# Substitutions in an antibody Fv modelled against a MerR-like DNA binding protein

The target was a MerR-like DNA binding protein from Chitinophagaceae.

Target sequence: MPAELITVSEYCIHYHTDRAFIDALEQNGLITLTLVEEERFIPYDQLEELEWYSRLHRDLELNLEGIDVVRNLLQKIKSMQDHIRELEARLTQLRY

Starting Fv, with heavy (HC) and light (LC) chains each numbered sequentially: VH: EVQLQQSGTVLARPGTSVKMSCKASGYIFTNFDMHWVKQRPGQGLEWIGSINPKSGYTNYKQKFKGKAKLTAVTSASTAYMEVNSLTNEDSAVYYCTRDGFDLTIQYWGQGTLVTVSA VL: DIQMTQTTSSLSASLGDRVTIGCRASQDVLFLLNWYQQKPDGAVRLLIYYASILQSGVPSRFSGSGSGTHFSLTISNLEQEDIGTYFCHQDVSDPDTFGSGTKLEIK

A model of the two together, with the target as the first chain:
């Protein structure tokens, strides 16, 4: 079953992640932290996305700006793939 | 943690249909397409199609149009595939999959074995 | 459709060996080539994505190389747990297509 919440501090310790990186992601709107009793928590539904950003940073040595560019480009690629699929379906209908 | 749990093994007769399920957990089900992949015994993997669980929009490889039907029940976080008019060629392991944020196939169900025998 | 060819269908090697598995695309797929491992029990996982990037949790003895139409997966220092079937996969063009697989056995 999915976990509830994890503090930023706990996440950084368990996953060996720089807190400054997490803070920078939030400041630039790439993740949204939940504030409970003046402690910042990472919501369950953002853990996968956060891990993805961490891999881009760690494995590809991308800075925050590079991560944002990659994210936007992949969203555009997905959109284009969806559009191509729609066009191919229409072409198949015209041939039948 | 993202998990895809598939329904169990099916023994089927030729000419019948089978409907298999893929229950998702660990993510918001409506945010990602669900894909299906076929693997015949001793052979490679073949993409069947995908469904957007939010809109219900489906896309199929041409050879599977009319053969496979993909559906999803958002309230149950479950995708389904029905394969009709079964023949020996449909005997396979079927996987459901979900892409990661990088658009690679990152999560795989454990597979559903379908055996079609005369 | 883009055809993915793995000409070696099975390969036998000894523990500690260096093994290379090839994959050829019928069209340019740039660097958008992925490698998957299927264990004998049927479980599948991603090993390498975008031709050369190692997935989290995959041992560093795995590496990928190539671009365009010719790609390879290399396993250095082969271990018993590496038994399985290895598939290449392109996701440049729909439909996504896979190679036929290379079964790796240990003598």
């Amino acid at each position: 079953m999915p976990a509830e919440l994890i503090t930023v501090s706990e996440y950084c310790i368990h996953y060996h992640t720089d807190r400054a990186f997490i803070d920078a992601l939030e400041q630039n709107g790439l993740i949204t932290l939940t504030l409970v009793e003046e402690e910042r928590f990472i919501p369950y539904d953002q853990l996968e996305e956060l891990e993805w950003y961490s891999r881009l940073h760690r494995d590809l040595e991308l800075n925050l700006e590079g991560i944002d560019v990659v994210r936007n480009l992949l969203q555009k690629i997905k959109s284009m793939q969806d559009h191509i699929r729609e066009l191919e379906a229409r072409l198949t209908q015209l041939r039948y | 943690e993202v998990q895809l749990q598939q329904s169990g093994t099916v023994l089927a007769r030729p000419g019948t249909s089978v409907k298999m399920s893929c229950k998702a957990s660990g993510y918001i089900f409506t945010n990602f397409d669900m894909h299906w992949v076929k693997q015949r015994p001793g052979q490679g993997l073949e993409w069947i199609g995908s469904i957007n669980p939010k809109s219900g929009y489906t896309n199929y490889k041409q050879k599977f149009k009319g053969k496979a039907k993909l559906t999803a029940v958002t309230s149950a976080s479950t995708a389904y595939m029905e394969v009709n008019s079964l023949t020996n060629e449909d005997s396979a392991v079927y996987y459901c999959t979900r892409d990661g944020f990088d658009l690679t196939i990152q999560y795989w169900g454990q597979g559903t074995l379908v055996t079609v025998s005369a | 459709d883009i055809q993915m060819t793995q000409t070696t269908s099975s390969l036998s090697a000894s523990l500690g060996d260096r093994v290379t598995i090839g994959c050829r695309a019928s069209q340019d797929v740039l660097f958008l080539l992925n490698w998957y491992q299927q264990k004998p029990d049927g479980a599948v996982r991603l090993l390498i994505y975008y031709a050369s990037i190692l997935q989290s949790g995959v041992p560093s003895r795995f590496s990928g190389s190539g671009s365009g139409t010719h790609f390879s997966l290399t396993i250095s220092n082969l271990e018993q747990e590496d038994i399985g079937t290895y598939f290449c996969h392109q996701d440049v063009s729909d439909p996504d297509t896979f190679g036929s697989g290379t079964k790796l056995e240990i003598k």

All structures and substitution effects described here were computed, not measured.

## HC S55→N and LC Y49→E

Neither HC S55, in CDR-H2, nor LC Y49, in the framework, touched the target consistently. The mutant gave a predicted gain and became the running best. LC E49 formed a salt bridge with target R55, while HC N55 grazed target D82. HC N52 also gained a hydrogen bond to D82, and HC D33 replaced LC D94 as the salt-bridge partner of target R85. Pairing an acid with R55 plausibly helped, although the substitutions were not tested separately.

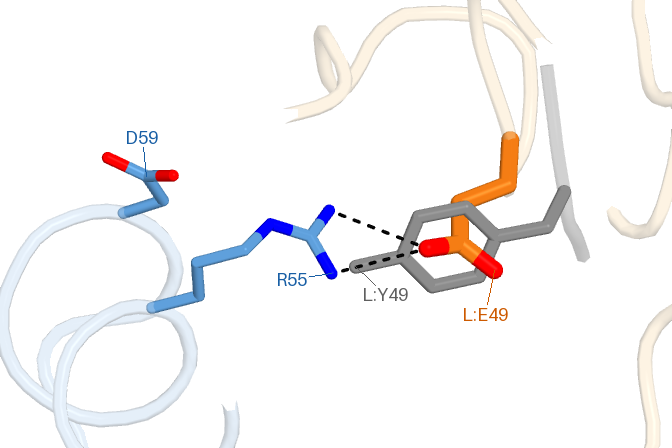
LC Y49→E beside target R55 and D59, with the old side chain gray, the new one orange and target residues blue. These views use one predicted model apiece and draw its polar contacts as dashes; some don't hold up in repeat predictions, and the text doesn't count them.

## HC Y57→V and HC D102→F

HC Y57 in CDR-H2 packed against target R85 and E86, and HC D102 in CDR-H3 lightly touched target W52 and L74. A large predicted loss followed. The mutant could not be placed reliably on the target, so its contacts offered no explanation. Either removing the tyrosine ring or adding bulk to CDR-H3 could have been responsible.

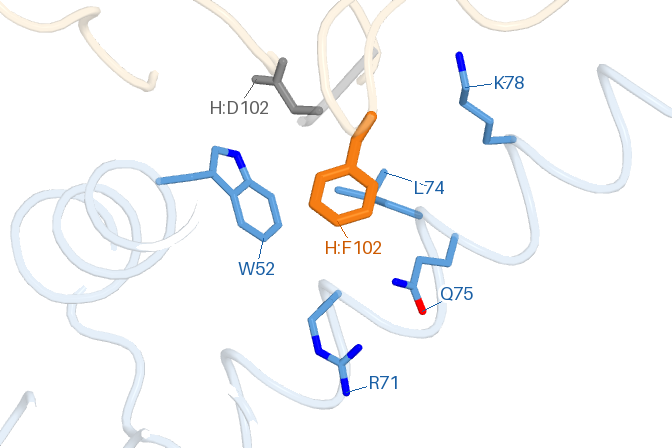
HC D102→F with target W52, R71, L74, Q75 and K78.

## HC F101→Y and LC L54→N

HC F101 in CDR-H3 lay against target E48, E49 and W52, while LC L54 in CDR-L2 hydrogen-bonded through its backbone to target R55. The prediction was essentially unchanged, and the running best stood. Both new residues kept those contacts, presumably because tyrosine preserves the ring and a backbone bond depends little on the side chain.

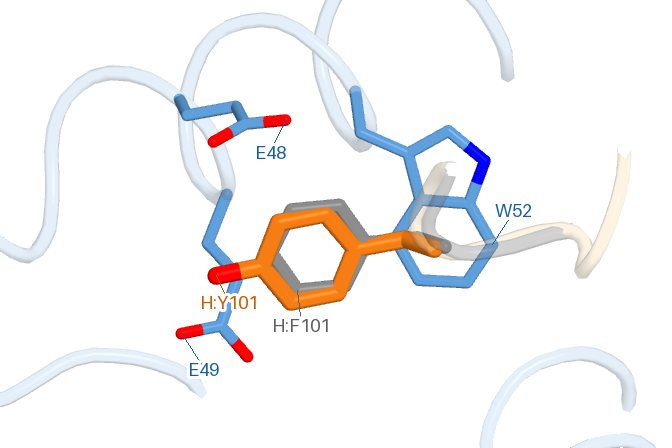
HC F101→Y with target E48, E49 and W52.

## HC S50→W and HC Y57→H

In CDR-H2, HC S50 hydrogen-bonded to target R85, and HC Y57 rested on R85 and target E86. This pair produced a large predicted loss. HC W50 packed against R85 in place of the hydrogen bond, HC H57 made no lasting contact, and HC N52 lost its bond to target D82. The bulky indole may have crowded this patch, or histidine may have been too small to replace tyrosine.

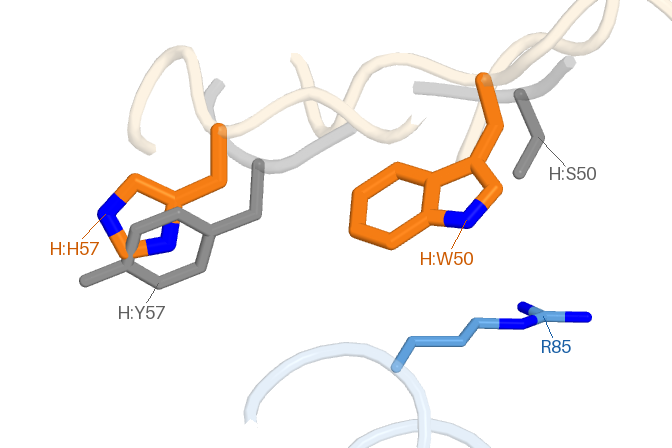
HC Y57→H and HC S50→W near target R85, with the old binder superposed on the new pose.

## HC N31→D and HC N52→R

HC N31 in CDR-H1 barely reached target K78, and HC N52 in CDR-H2 hydrogen-bonded to target D82. The outcome was a predicted gain, and both substitutions were carried forward. HC R52 formed a salt bridge with D82, packed along K78 and D82, and hydrogen-bonded to target Q81 and the K78 backbone. HC N55 also bonded to D82, whereas HC D31 remained marginal. The arginine's reach and charge probably mattered most, outweighing its proximity to the like-charged target R85 and the loss of a salt bridge between HC D33 and K78.

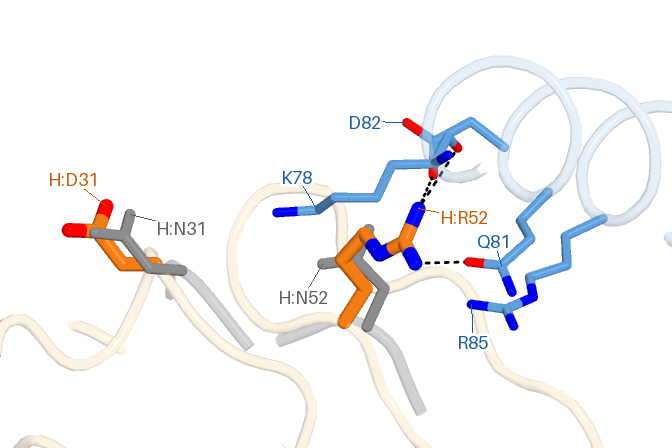
HC N52→R and HC N31→D with target K78, Q81, D82 and R85.

## HC I28→K, HC Q106→L, LC I53→S and LC D96→Q

HC Q106 in CDR-H3 grazed target E48, and LC I53 in CDR-L2 packed against target D59 and L60. HC I28 in CDR-H1 and LC D96 in CDR-L3 had no consistent partners. Together the substitutions yielded a predicted gain, making this mutant the running best. HC L106 packed against E48, and LC S53 hydrogen-bonded to D59. LC Y50 gained a hydrogen bond to target W52 and packing against target L56, while HC K28 and LC Q96 made no stable contact. A small hydroxyl side chain may have suited D59 and let Y50 settle closer, but no single substitution could be credited.

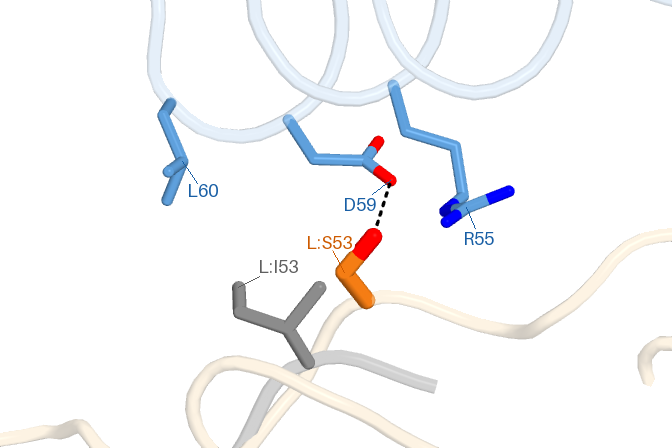
LC I53→S with target R55, D59 and L60.

## HC R98→S and LC S53→N

HC R98 in CDR-H3 formed a salt bridge with target E48, and LC S53 hydrogen-bonded to target D59. Replacing both brought a large predicted loss. HC S98 no longer engaged the target, and LC N53 only brushed target R55 and L60. HC L106 came away from E48, and LC Y50 from target W52 and L56. Removing polar anchors from two acidic sites at once was the likely cause.

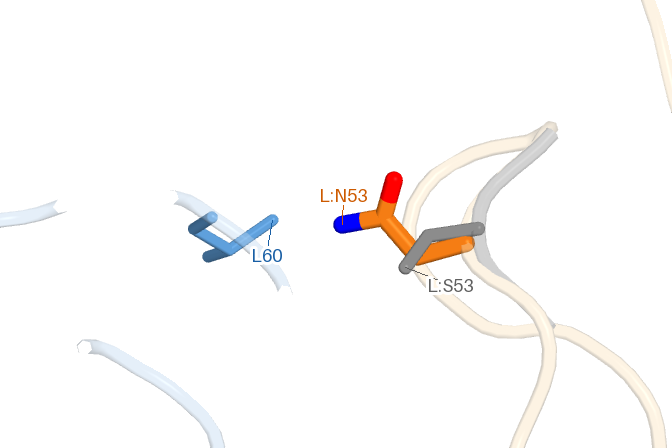
LC S53→N near target L60, with the old binder superposed on the new pose.

## HC Y57→R and HC L103→I

HC Y57 now spanned target D82, R85 and E86, and HC L103 in CDR-H3 packed against target L74 and K78. The mutant showed a predicted loss. HC I103 kept the leucine's partners, but HC R57 retained only R85 and formed no salt bridge with either acid. Reduced coverage of this helix seemed the likelier reason, though isoleucine's different branching may have contributed.

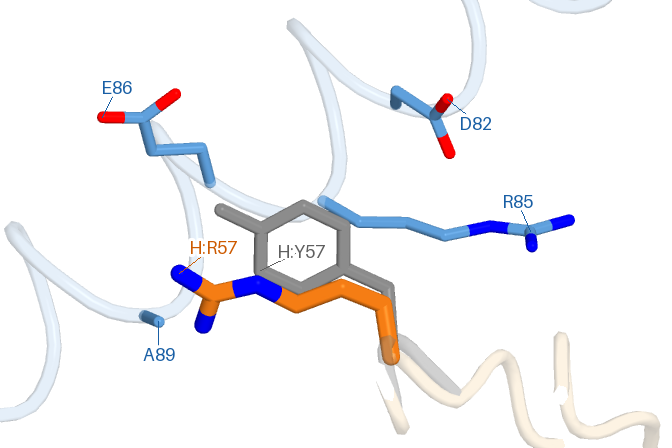
HC Y57→R with target D82, R85, E86 and A89.

## HC R52→Y and LC L54→G

HC R52 engaged target K78, Q81 and D82, whereas LC L54 only skimmed target R55, R58 and D59. The predicted loss was large. HC Y52 kept just the packing against K78, and LC G54 stayed as peripheral as the leucine. HC D33 regained its salt bridge with K78, which apparently could not offset the missing arginine network. Glycine may also have loosened CDR-L2.

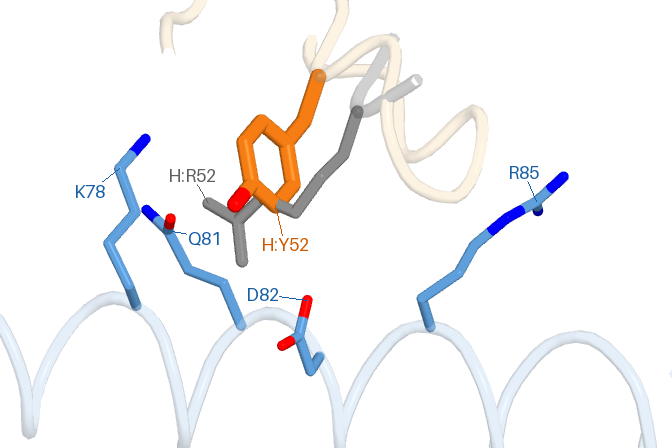
HC R52→Y with target K78, Q81, D82 and R85.

## HC D33→N and HC G100→N

HC D33 in CDR-H1 made slight contact with target R85, as did HC G100 in CDR-H3 with target E48. These substitutions led to a large predicted loss. Neither asparagine held a contact, the pose shifted, and packing was lost between HC R52 and target D82 and between HC Y57 and target E86. The original residues may have acted indirectly, with glycine permitting the loop's shape or aspartate balancing nearby positive charge.

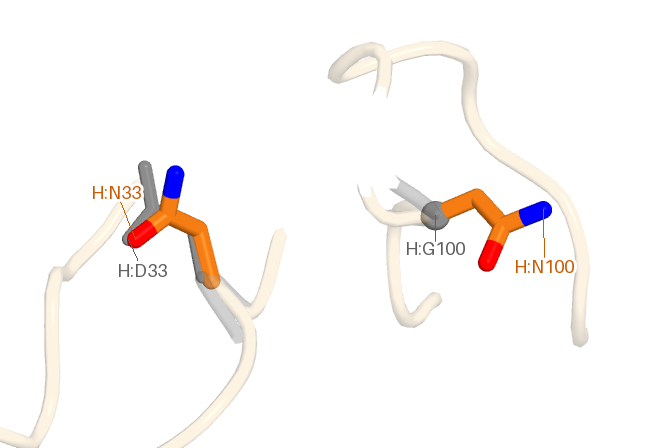
HC D33→N and HC G100→N, with the old binder superposed on the new pose and no target residue close enough to draw.

## HC D102→R and LC F31→P

HC D102 lay against target W52, while LC F31 in CDR-L1 had no steady partner. The result was a predicted loss. HC R102 still packed against W52 and LC P31 remained out of contact, so the contacts did not explain it. Charge reversal or a proline-constrained loop remained possible causes.

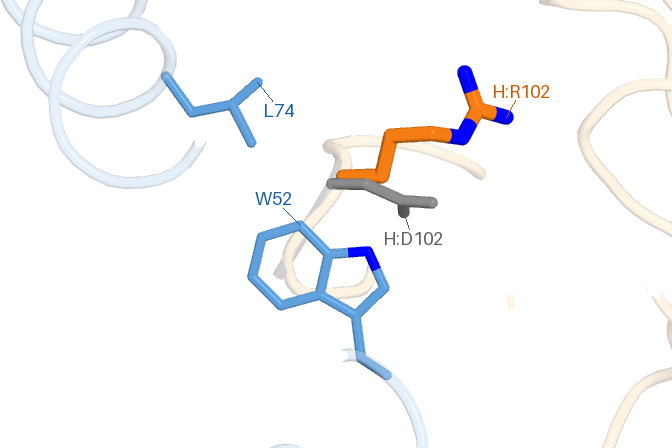
HC D102→R with target W52 and L74.

## HC R52→L and HC L103→N

HC R52 bonded to target K78, Q81 and D82, and HC L103 packed against target L74 and K78. A large loss was predicted for this mutant. HC L52 only grazed D82 and target R85, while HC N103 traded its packing for a hydrogen bond to K78. Each site probably received unsuitable chemistry: a hydrocarbon facing polar groups, and an amide facing a nonpolar patch.

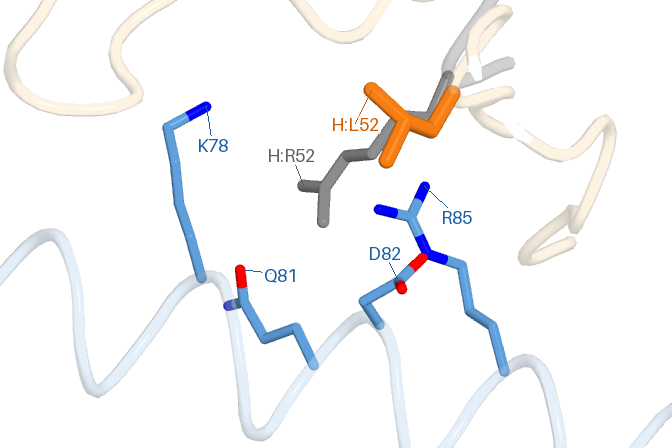
HC R52→L with target K78, Q81, D82 and R85.

## HC L103→A and HC L106→E

Both leucines lay in CDR-H3, HC L103 against target L74 and K78 and HC L106 against target E48. Their replacement caused a predicted loss. HC A103 made no lasting contact, and HC E106 placed a negative charge near E48. Lost packing and electrostatic repulsion could each have contributed.

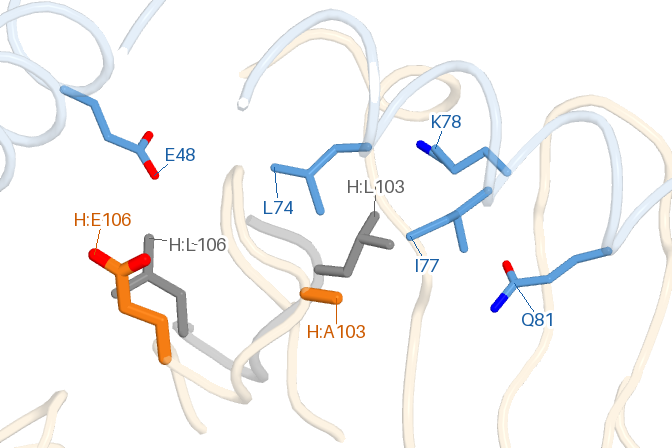
HC L103→A and HC L106→E with target E48, L74, I77, K78 and Q81.

## HC D102→L and HC L103→I

These CDR-H3 neighbours packed against target W52 (HC D102) and target L74 and K78 (HC L103). The mutant registered a large predicted loss. HC L102 spread across W52, L74 and target R71 and Q75, but the pose shifted, HC I103 disengaged, and HC R52 lost its contacts with K78 and target Q81. Since I103 had stayed in contact in an earlier mutant, L102 may have drawn the Fv out of position.

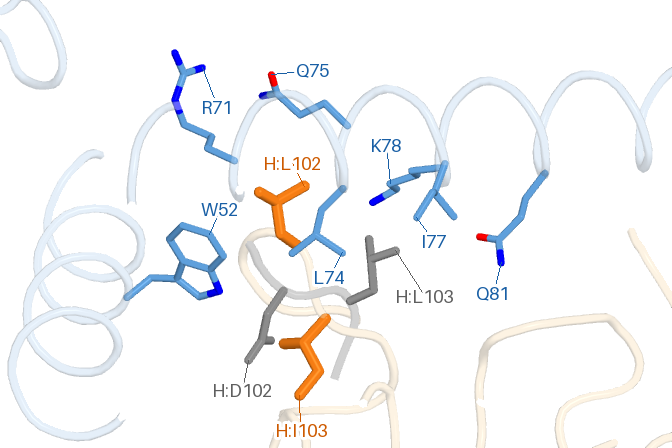
HC D102→L and HC L103→I with target W52, R71, L74, Q75, I77, K78 and Q81.

## HC F101→Y and LC S56→Y

HC F101 rested on target E48, E49 and W52, and LC S56 in CDR-L2 hydrogen-bonded to target Y15 and E51. No appreciable change was predicted, and the running best was kept. HC Y101 again preserved the ring's contacts. LC Y56 packed against Y15, E51 and target R55 and R58, which perhaps compensated for the lost hydrogen bonds.

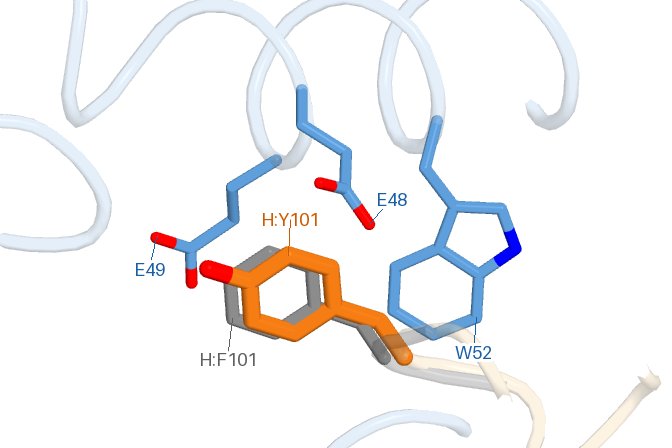
HC F101→Y with target E48, E49 and W52.

## HC F101→W, HC Y107→H, LC E49→S and LC S53→Y

HC F101 covered target E48, E49 and W52, and HC Y107 in CDR-H3 barely met E48. LC E49 paired with target R55, and LC S53 with target D59. The combination gave a predicted loss. HC W101 and HC H107 kept their predecessors' contacts, but LC S49 lost the salt bridge and LC Y53 only brushed target L60. As with asparagine at LC 53, LC Y50 left W52 and target L56, and HC L106 left E48. The LC substitutions therefore seemed the likelier cause.

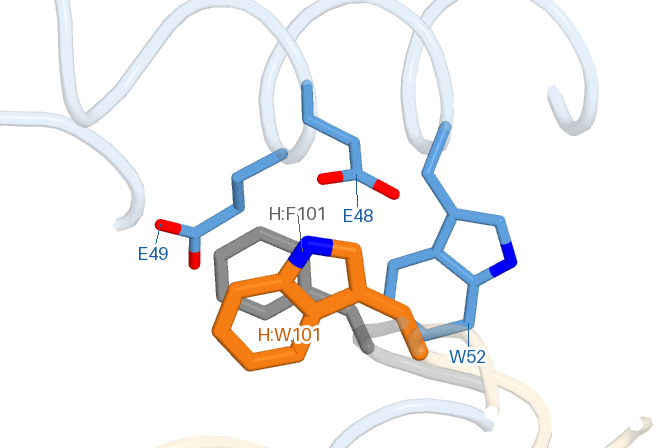
HC F101→W with target E48, E49 and W52.

## Final design

The best design carried HC I28→K, N31→D, N52→R, S55→N and Q106→L, together with LC Y49→E, I53→S and D96→Q. It showed a large predicted gain over the starting Fv, and its interface was modelled with confidence.

Final sequence: VH: EVQLQQSGTVLARPGTSVKMSCKASGYKFTDFDMHWVKQRPGQGLEWIGSIRPKNGYTNYKQKFKGKAKLTAVTSASTAYMEVNSLTNEDSAVYYCTRDGFDLTILYWGQGTLVTVSA VL: DIQMTQTTSSLSASLGDRVTIGCRASQDVLFLLNWYQQKPDGAVRLLIEYASSLQSGVPSRFSGSGSGTHFSLTISNLEQEDIGTYFCHQDVSDPQTFGSGTKLEIK

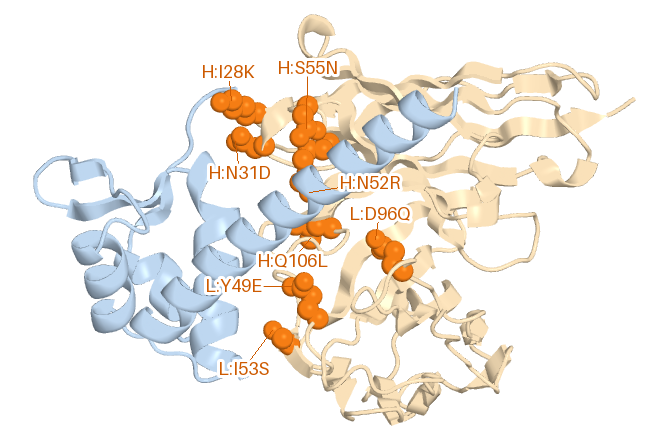
The final complex, with the target pale blue, the binder pale orange and side chains that differ from the start shown as orange spheres.

## What the predictions favored

Because substitutions were always combined, the preferences at individual positions were inferred. Along target K78 to E86, the predictions favored arginine at HC 52 to engage K78, Q81 and D82, supported by asparagine at HC 55 and a broad tyrosine ring at HC 57. In CDR-H3, they favored arginine at HC 98 and leucine at HC 106 against target E48, phenylalanine or tyrosine at HC 101 against target W52, and leucine at HC 103 against target L74 and K78. On the LC, they favored glutamate at 49 for target R55 and serine at 53 for target D59, with Y50 against target W52, L56 and L60. LC 56 accepted serine or tyrosine.

Predicted losses accompanied removal of the salt bridges, an acid beside target E48, larger side chains at HC 50, HC 102 or LC 53, and small or polar replacements at HC 103. The predictions also favored leaving HC D33 and G100 intact, despite their slight contact with the target.